Student: How does a nanobody grip a stretch of β-sheet where aromatic and aliphatic side chains lie among charges and exposed backbone groups? The target is a DUF4833 domain-containing protein from the Chryseobacterium group.

Target sequence: MKLLLLFVCFISIQICKSQTNYPTPDKKGNHLFYIQHSDNHNTFMYDAVMDGKNISEKNPINIYRILYNENAEVKPLTMIQNSMAYGINFKKIDDNFFEFSLKGQKTLKLYLAFNNQQKPAVFLTVNGNKIYLEKMFIQLKNSGLKPSADYILLTGKDFETGKNVSEKVKI

Starting nanobody: QVQLQESGGGLVQAGGSLRLSCAVSGIDVNKLIVYWYRQAPGKQRELVAIIFDPDMTYYADSAKGRFTISRDNTKNTVYLQMDNLKPEDTAVYYCNAGEGINHYWGQGTQVTVSS

This is the structural model for those sequences.
């Protein structure tokens, strides 16, 4: 019985590890970055919107969901998700250069411009590191009815080295 | 403990030049995105220029072609060179540096451009 429980627990650990292994969305086209949360695999996608060779001034970022917990169904943001959390406030600073923030985290300033390979990219400075952002992982501190963020893990590429970097921002 | 201190403001005639300095302490300046903002009386604070790296500088339309942002890592200082100044450039100029959710502000330096 104890050995059978250890075997089931070992299998359950591997199954839980596979279930906690987060999917990496397809990074084709004008993809910028994505957001995932500690409580599920559903993913919020942020893609640049192009107007010819330029980033669209009217609507620079398209935002949608991939519901990995629901057979990877692709859906738009709900009205509440857009207005309260995952939508953006943005301002054009210069041609093909935007400052923006998530409506749910207005103090985290993000920048949209072309990278060295002439592709649209999002970048910021965090914890003394300049990074091209690829992923935002939100660790929730409370389960239940009103979860709140404990920290945000920002993952991307270091500007100088091109190496993978992860930086934590405590909320 | 990141601290920013502006200097180099003053009174200048239209068409003249000034160089503002933002001295940074508590962190190497090359680890920050540094901004120059300005605020004229009765107006909202507006962005003037951003330096991310020496080859990644950005300017508001009002500053393009006249202002140059630069960084000297050995002096841990960011500069705003302002040329061909106009009376509408009169404002308090602030340096700001941001990382993550944190923002640091200097106290500002007054620039007055007379006709």
């Amino acid at each position: 019985m104890k050995l059978l429980l250890l075997f089931v627990c070992f299998i359950s650990i591997q199954i839980c590890k596979s279930q906690t292994n987060y999917p990496t969305p397809d990074k084709k086209g004008n993809h910028l970055f994505y957001i995932q949360h500690s409580d599920n695999h559903n993913t919020f996608m942020y893609d640049a919107v192009m107007d010819g060779k330029n980033i669209s001034e009217k609507n620079p970022i398209n935002i949608y969901r991939i519901l990995y917990n629901e057979n990877a169904e692709v859906k738009p943001l709900t009205m509440i998700q857009n207005s309260m959390a995952y939508g953006i406030n943005f301002k054009k600073i210069d041609d093909n250069f935007f400052e923006f923030s998530l409506k749910g985290q207005k103090t985290l300033k993000l920048y949209l411009a072309f990278n060295n390979q002439q592709k649209p990219a999002v970048f910021l400075t965090v914890n003394g590191n300049k990074i091209y952002l690829e992923k935002m992982f939100i660790q929730l501190k409370n389960s239940g009815l009103k979860p709140s963020a404990d920290y945000i893990l920002l993952t991307g590429k270091d500007f100088e080295t091109g190496k993978n970097v992860s930086e934590k921002v405590k909320i | 403990q990141v601290q920013l201190q502006e200097s180099g403001g003053g009174l200048v005639q239209a068409g003249g030049s000034l160089r503002l300095s933002c001295a940074v302490s508590g962190i190497d300046v090359n680890k920050l995105i540094v901004y120059w903002y300005r605020q004229a009386p009765g107006k909202q604070r507006e962005l003037v220029a951003i330096i991310f790296d020496p080859d990644m500088t950005y300017y508001a339309d009002s500053a393009k072609g006249r202002f140059t942002i630069s960084r000297d890592n050995t002096k841990n200082t960011v500069y705003l060179q302002m040329d061909n100044l106009k009376p509408e450039d009169t404002a308090v100029y602030y340096c700001n540096a941001g990382e993550g959710i944190n923002h640091y502000w200097g106290q500002g330096t007054q620039v007055t451009v007379s006709s």

Tutor: It has to cover the greasy patches while giving partners to the polar groups it buries. Every structure and binding effect here comes from prediction, not from experiment. Numbering runs sequentially along each chain, without an antibody scheme.

Student: If Y58→K were adopted in the binder's CDR2, would it be worth keeping?

Tutor: Yes, predicted binding improves. Tyrosine rests against target F97. Lysine keeps that contact, reaches target I93 and forms a salt bridge with target D94, while binder Y35 gains a hydrogen bond to target E99. A flexible chain with a charged tip probably suits this border between greasy and acidic residues. This becomes the working design.

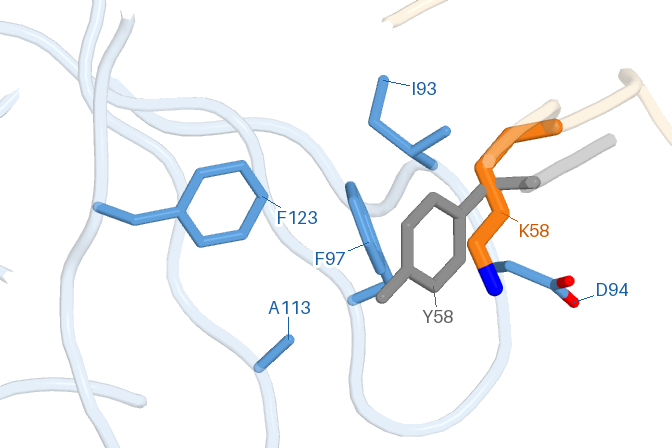
Y58→K, with the old side chain gray, the new one orange, and target residues including I93, D94 and F97 blue. In every panel, a dashed line is a polar contact in that particular model; only those that persist from model to model count as bonds in the text.

Student: Say whether E99→N, in the binder's CDR3, raises binding.

Tutor: It doesn't; it lowers predicted binding sharply. The glutamate hydrogen-bonds to the backbone of target N127. With asparagine, the binder cannot be placed reliably, so there are no new contacts to explain the drop. The working design stays as it is.

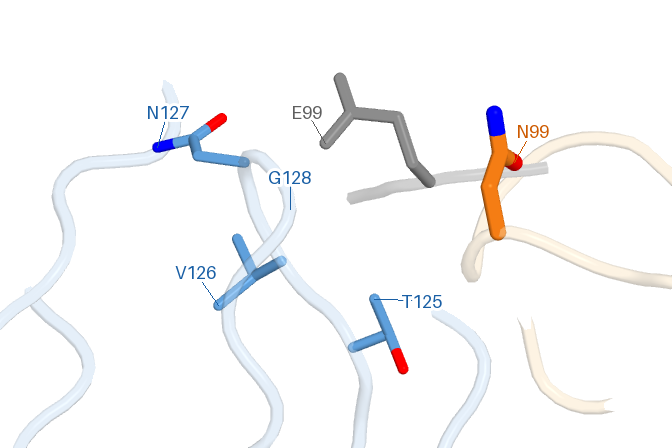
Binder E99→N beside target T125, V126, N127 and G128.

Student: Before I put G98→V on the order sheet, does it hurt binding?

Tutor: No, it is predicted to help greatly. This CDR3 glycine has no lasting contact with the target, whereas valine lies against target K109, and binder Y35 now also leans on target E99. Valine may cover the lysine's hydrocarbon stem, and its branched side chain may also stiffen the loop. It is kept.

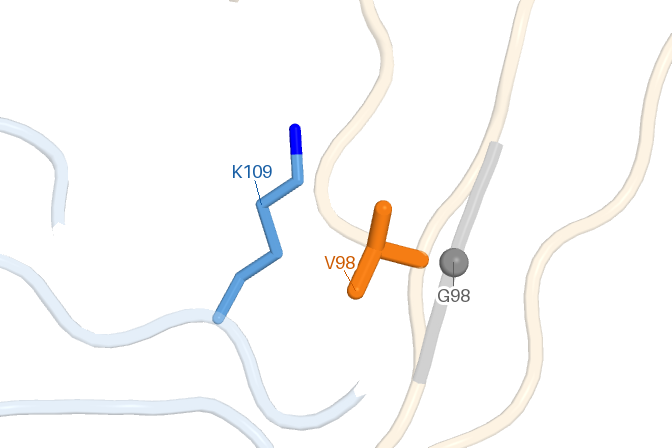
G98→V beside target K109.

Student: Does the variant combining I33→T with E99→N enhance binding?

Tutor: Yes, it enhances modelled binding. In CDR1, isoleucine touches target Y111 and T125; threonine stays against Y111 and hydrogen-bonds to T125. Binder N99 bonds to the backbone of target N127 and G128, just as the glutamate does. Elsewhere, the backbone of binder L32 gains a bond to target K130 and binder I50 reaches target F97 and Y111, though K58 loses its salt bridge.

Both changes are carried forward. Neither can take sole credit, but the contrast with E99→N alone suggests that its effect depends on the surrounding binder residues.

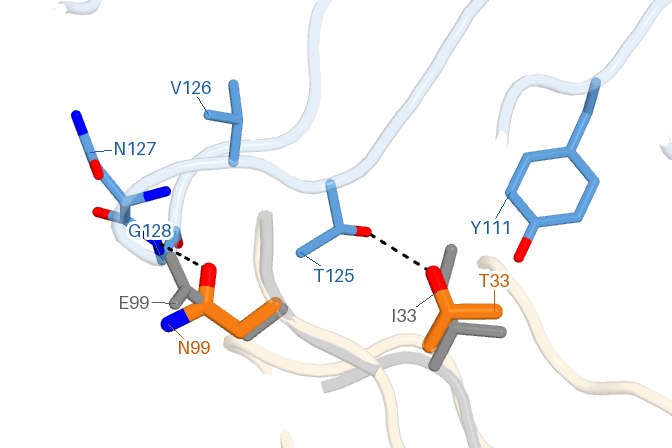
I33→T and E99→N with target Y111, T125, N127 and G128.

Student: Does N30→K make this a better or a worse binder?

Tutor: Neither; the prediction stays comparable. This CDR1 position bonds to target K130 through its backbone, which either residue can supply, so the side chain probably matters little. N30 stays.

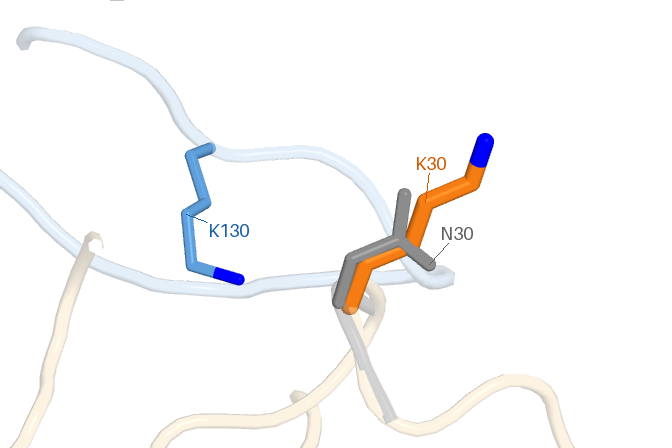
N30→K beside target K130.

Student: Would K58→L and N99→G, adopted together, be worth keeping?

Tutor: No, predicted binding declines steeply. Binder K58 lies against target D94 and F97, and N99 bonds to the target's N127 and G128 backbone. The variant has no dependable bound arrangement. Removing polar groups or loosening CDR3 could be responsible, but the two changes cannot be separated. Both are dropped.

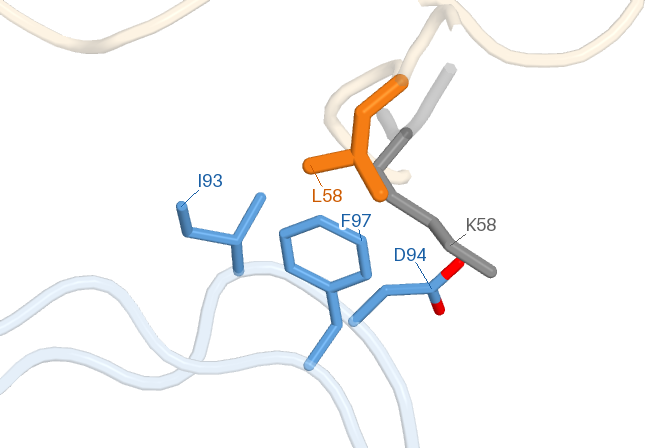
K58→L with target I93, D94 and F97.

Student: Say whether F52→Y raises binding.

Tutor: It doesn't; computed binding is flat. This CDR2 ring nestles among target Y111, F123, L124, T125, K130 and F159. Tyrosine preserves all of that and adds hydrogen bonds to the backbone of target L124 and I131. Those bonds may only repay the cost of taking the hydroxyl out of water. F52 remains.

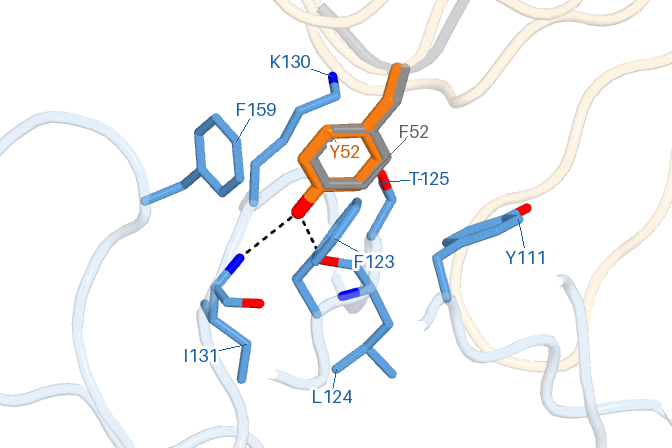
F52→Y among target Y111, F123, L124, T125, K130, I131 and F159.

Student: Before I order Y35→R with K58→M, does that pair hurt binding?

Tutor: Yes, predicted binding suffers. Binder Y35 both presses against and hydrogen-bonds to target E99 and Y111. Arginine replaces this with a salt bridge to target E99 alone. Methionine keeps the lysine's contacts with target D94 and F97 but has no charge. Losing the ring against Y111 is a plausible cause, though neither change is isolated. The pair is set aside.

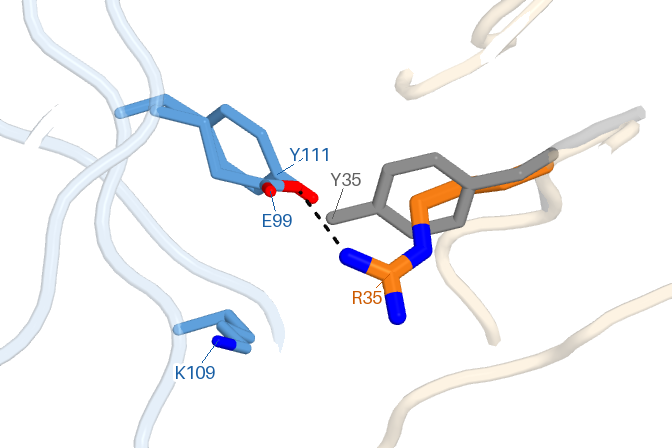
Y35→R with target E99, K109 and Y111.

Student: Does the variant with D53→S and K58→Y enhance binding?

Tutor: No, it greatly reduces modelled binding. In CDR2, D53 touches target F159 and sits near the like-charged target E160; serine only grazes target K130. Tyrosine at 58 keeps target F97 but gives up D94, and binder I50 slips off target Y111. This agrees with the earlier preference for lysine over tyrosine, although serine may share the blame. Neither is kept.

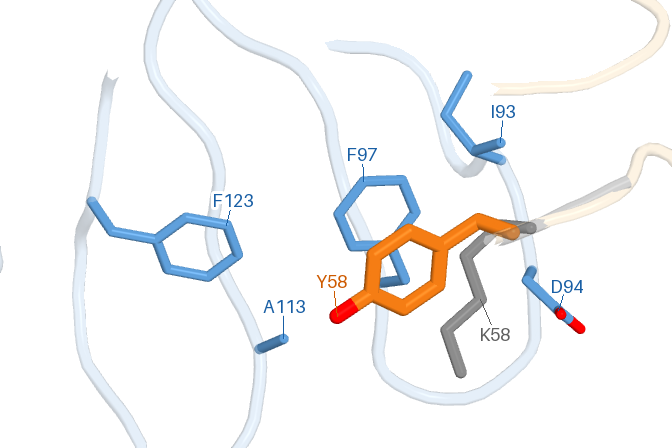
K58→Y with target residues including I93, D94 and F97.

Student: Assess whether K58→R gives a better or a worse binder.

Tutor: Neither; it is expected to be comparable. Arginine meets target D94 and F97 as lysine does, which suggests that either long, positive side chain fits here. The working design keeps lysine.

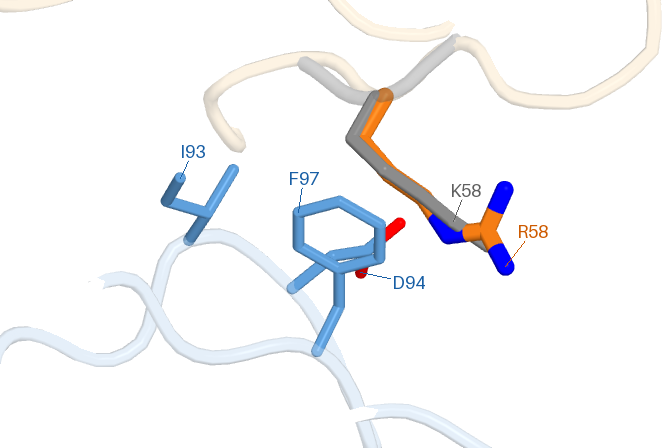
K58→R with target I93, D94 and F97.

Student: If I50→L were adopted, would it be worth keeping?

Tutor: Not especially; predicted binding barely changes. This CDR2 isoleucine spans target I93, F97 and Y111. Leucine touches only F97, but binder K58 picks up I93, perhaps making up some of the difference. I50 stays.

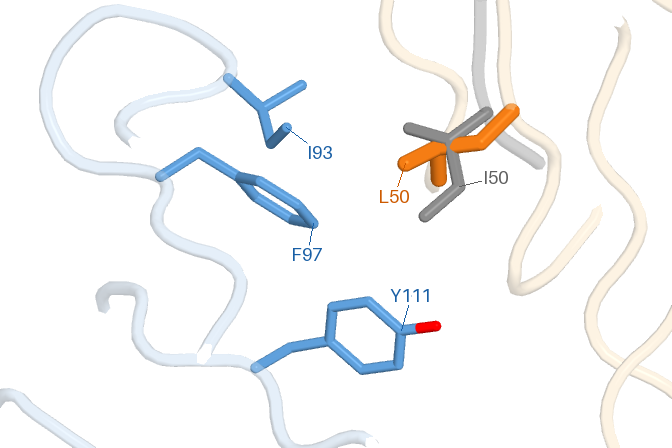
I50→L with target I93, F97 and Y111.

Student: Say whether D53→E raises binding.

Tutor: It doesn't; the prediction is level. The longer acid still touches target F159 and now reaches target K130, yet it remains close to target E160. Any gain may be too small to matter while that repulsion persists. D53 is retained.

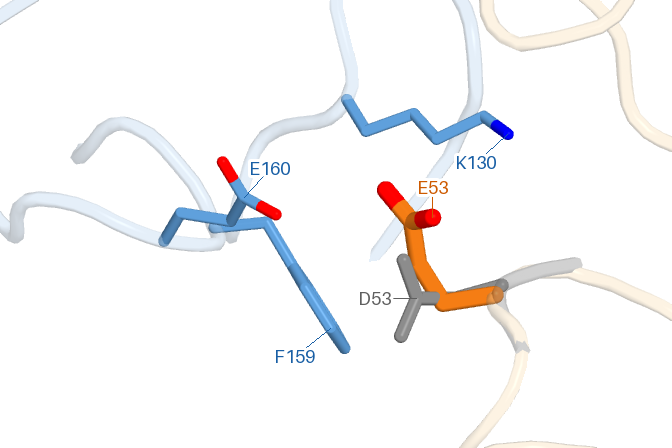
D53→E with target K130, F159 and E160.

Student: Before K31→R goes on the order sheet, does it hurt binding?

Tutor: No, this step is predicted to be essentially neutral. Both residues lie against target G128, and arginine adds a hydrogen bond to the backbone of target N127. Water probably competes well for such a bond from a flexible CDR1 side chain. K31 stays.

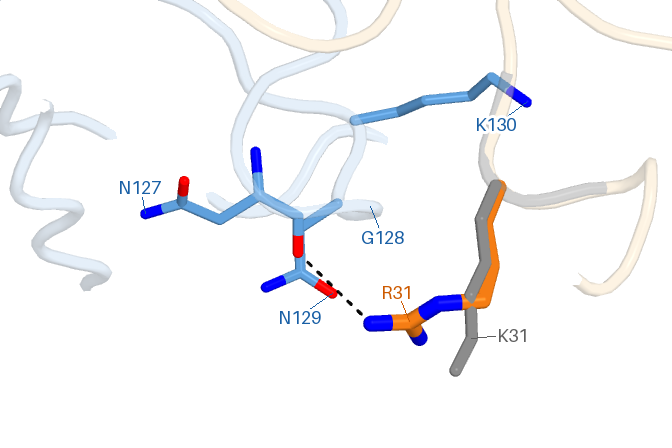
K31→R beside target N127, G128, N129 and K130.

Student: Does the I50→F variant enhance binding?

Tutor: No, computed binding is about the same. Phenylalanine keeps target F97 and Y111 and leaves target I93 to binder K58. Nearby, binder F52 loses target T125, and M56 replaces D53 against target F159. The larger ring seems to redistribute contacts without a net gain, and it is not adopted.

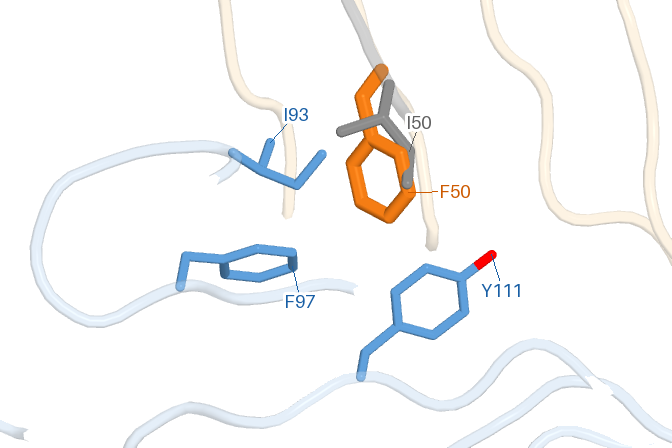
I50→F with target I93, F97 and Y111.

Student: Is the binder better or worse with Y59→L?

Tutor: Neither; modelled binding stays comparable. This CDR2 tyrosine only brushes target I93 and D94, and leucine only brushes I93, so there is apparently little to gain or lose. Y59 remains.

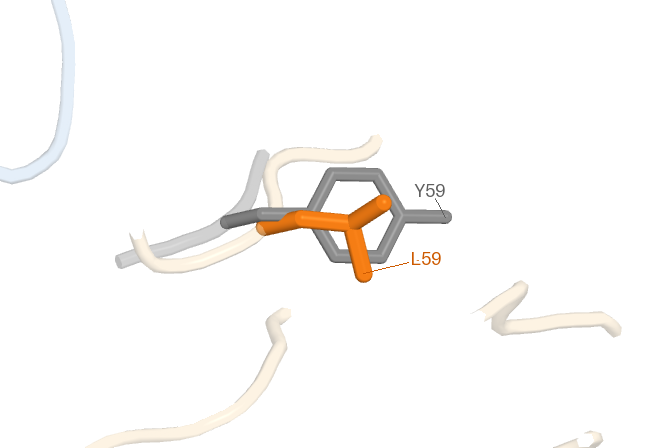
Y59→L, with no target residue near enough to be drawn.

Student: Would F52→L be worth keeping?

Tutor: No, predicted binding falls a long way. Leucine still meets target Y111 and F123, and its backbone bonds to target K130, but it lacks the ring's contacts with target L124, T125 and F159. Binder L32 also loses its bond to K130, and T33 comes away from Y111. Since tyrosine is tolerated here, the site seems to need a broad aromatic ring more than hydrophobicity alone. F52 stays.

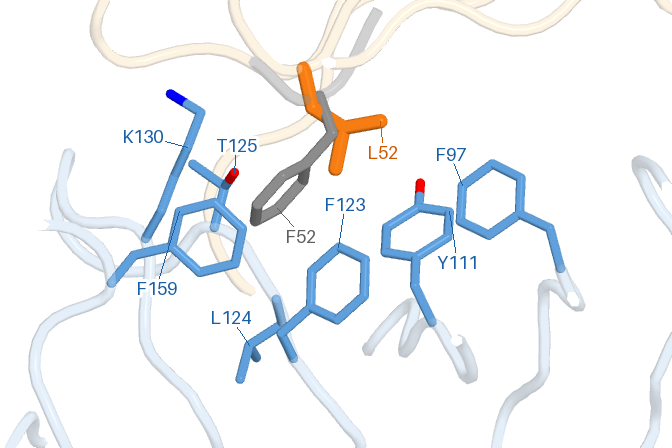
F52→L among target F97, Y111, F123, L124, T125, K130 and F159.

Student: Which design is best overall?

Tutor: The working design carrying I33→T, Y58→K, G98→V and E99→N. Its predicted binding is far better than that of the starting nanobody, and its interface is modelled with confidence.

Final sequence: QVQLQESGGGLVQAGGSLRLSCAVSGIDVNKLTVYWYRQAPGKQRELVAIIFDPDMTKYADSAKGRFTISRDNTKNTVYLQMDNLKPEDTAVYYCNAVNGINHYWGQGTQVTVSS

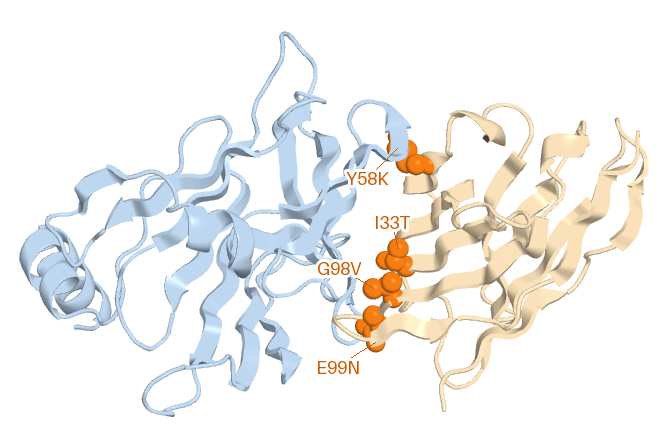
The whole final complex, with the target pale blue, the binder pale orange, and side chains that differ from the start as orange spheres.

Student: What does this target want from a binder?

Tutor: The predictions favor an aromatic ring at binder position 52, against target Y111, F123 and F159, and valine over glycine at 98, against target K109. At 58 they favor lysine or arginine beside target D94 and F97, even without a lasting salt bridge. Position 50 accepts isoleucine, leucine or phenylalanine.

They also favor Y35 against target E99 and Y111, T33 bonding to target T125, and N99 bonding to the target's N127 and G128 backbone, though that support comes from paired changes. Binder G100 and I101, never varied, add a backbone bond to target T125 and cover target T107, L108 and V169.

The predictions argue against leucine at 52, tyrosine at 58, the pairs Y35→R with K58→M and K58→L with N99→G, and introducing N99 while I33 and G98 are still present. The changes at 30, 31 and 59, and glutamate at 53, make little difference: an added hydrogen bond or contact does not by itself improve predicted binding.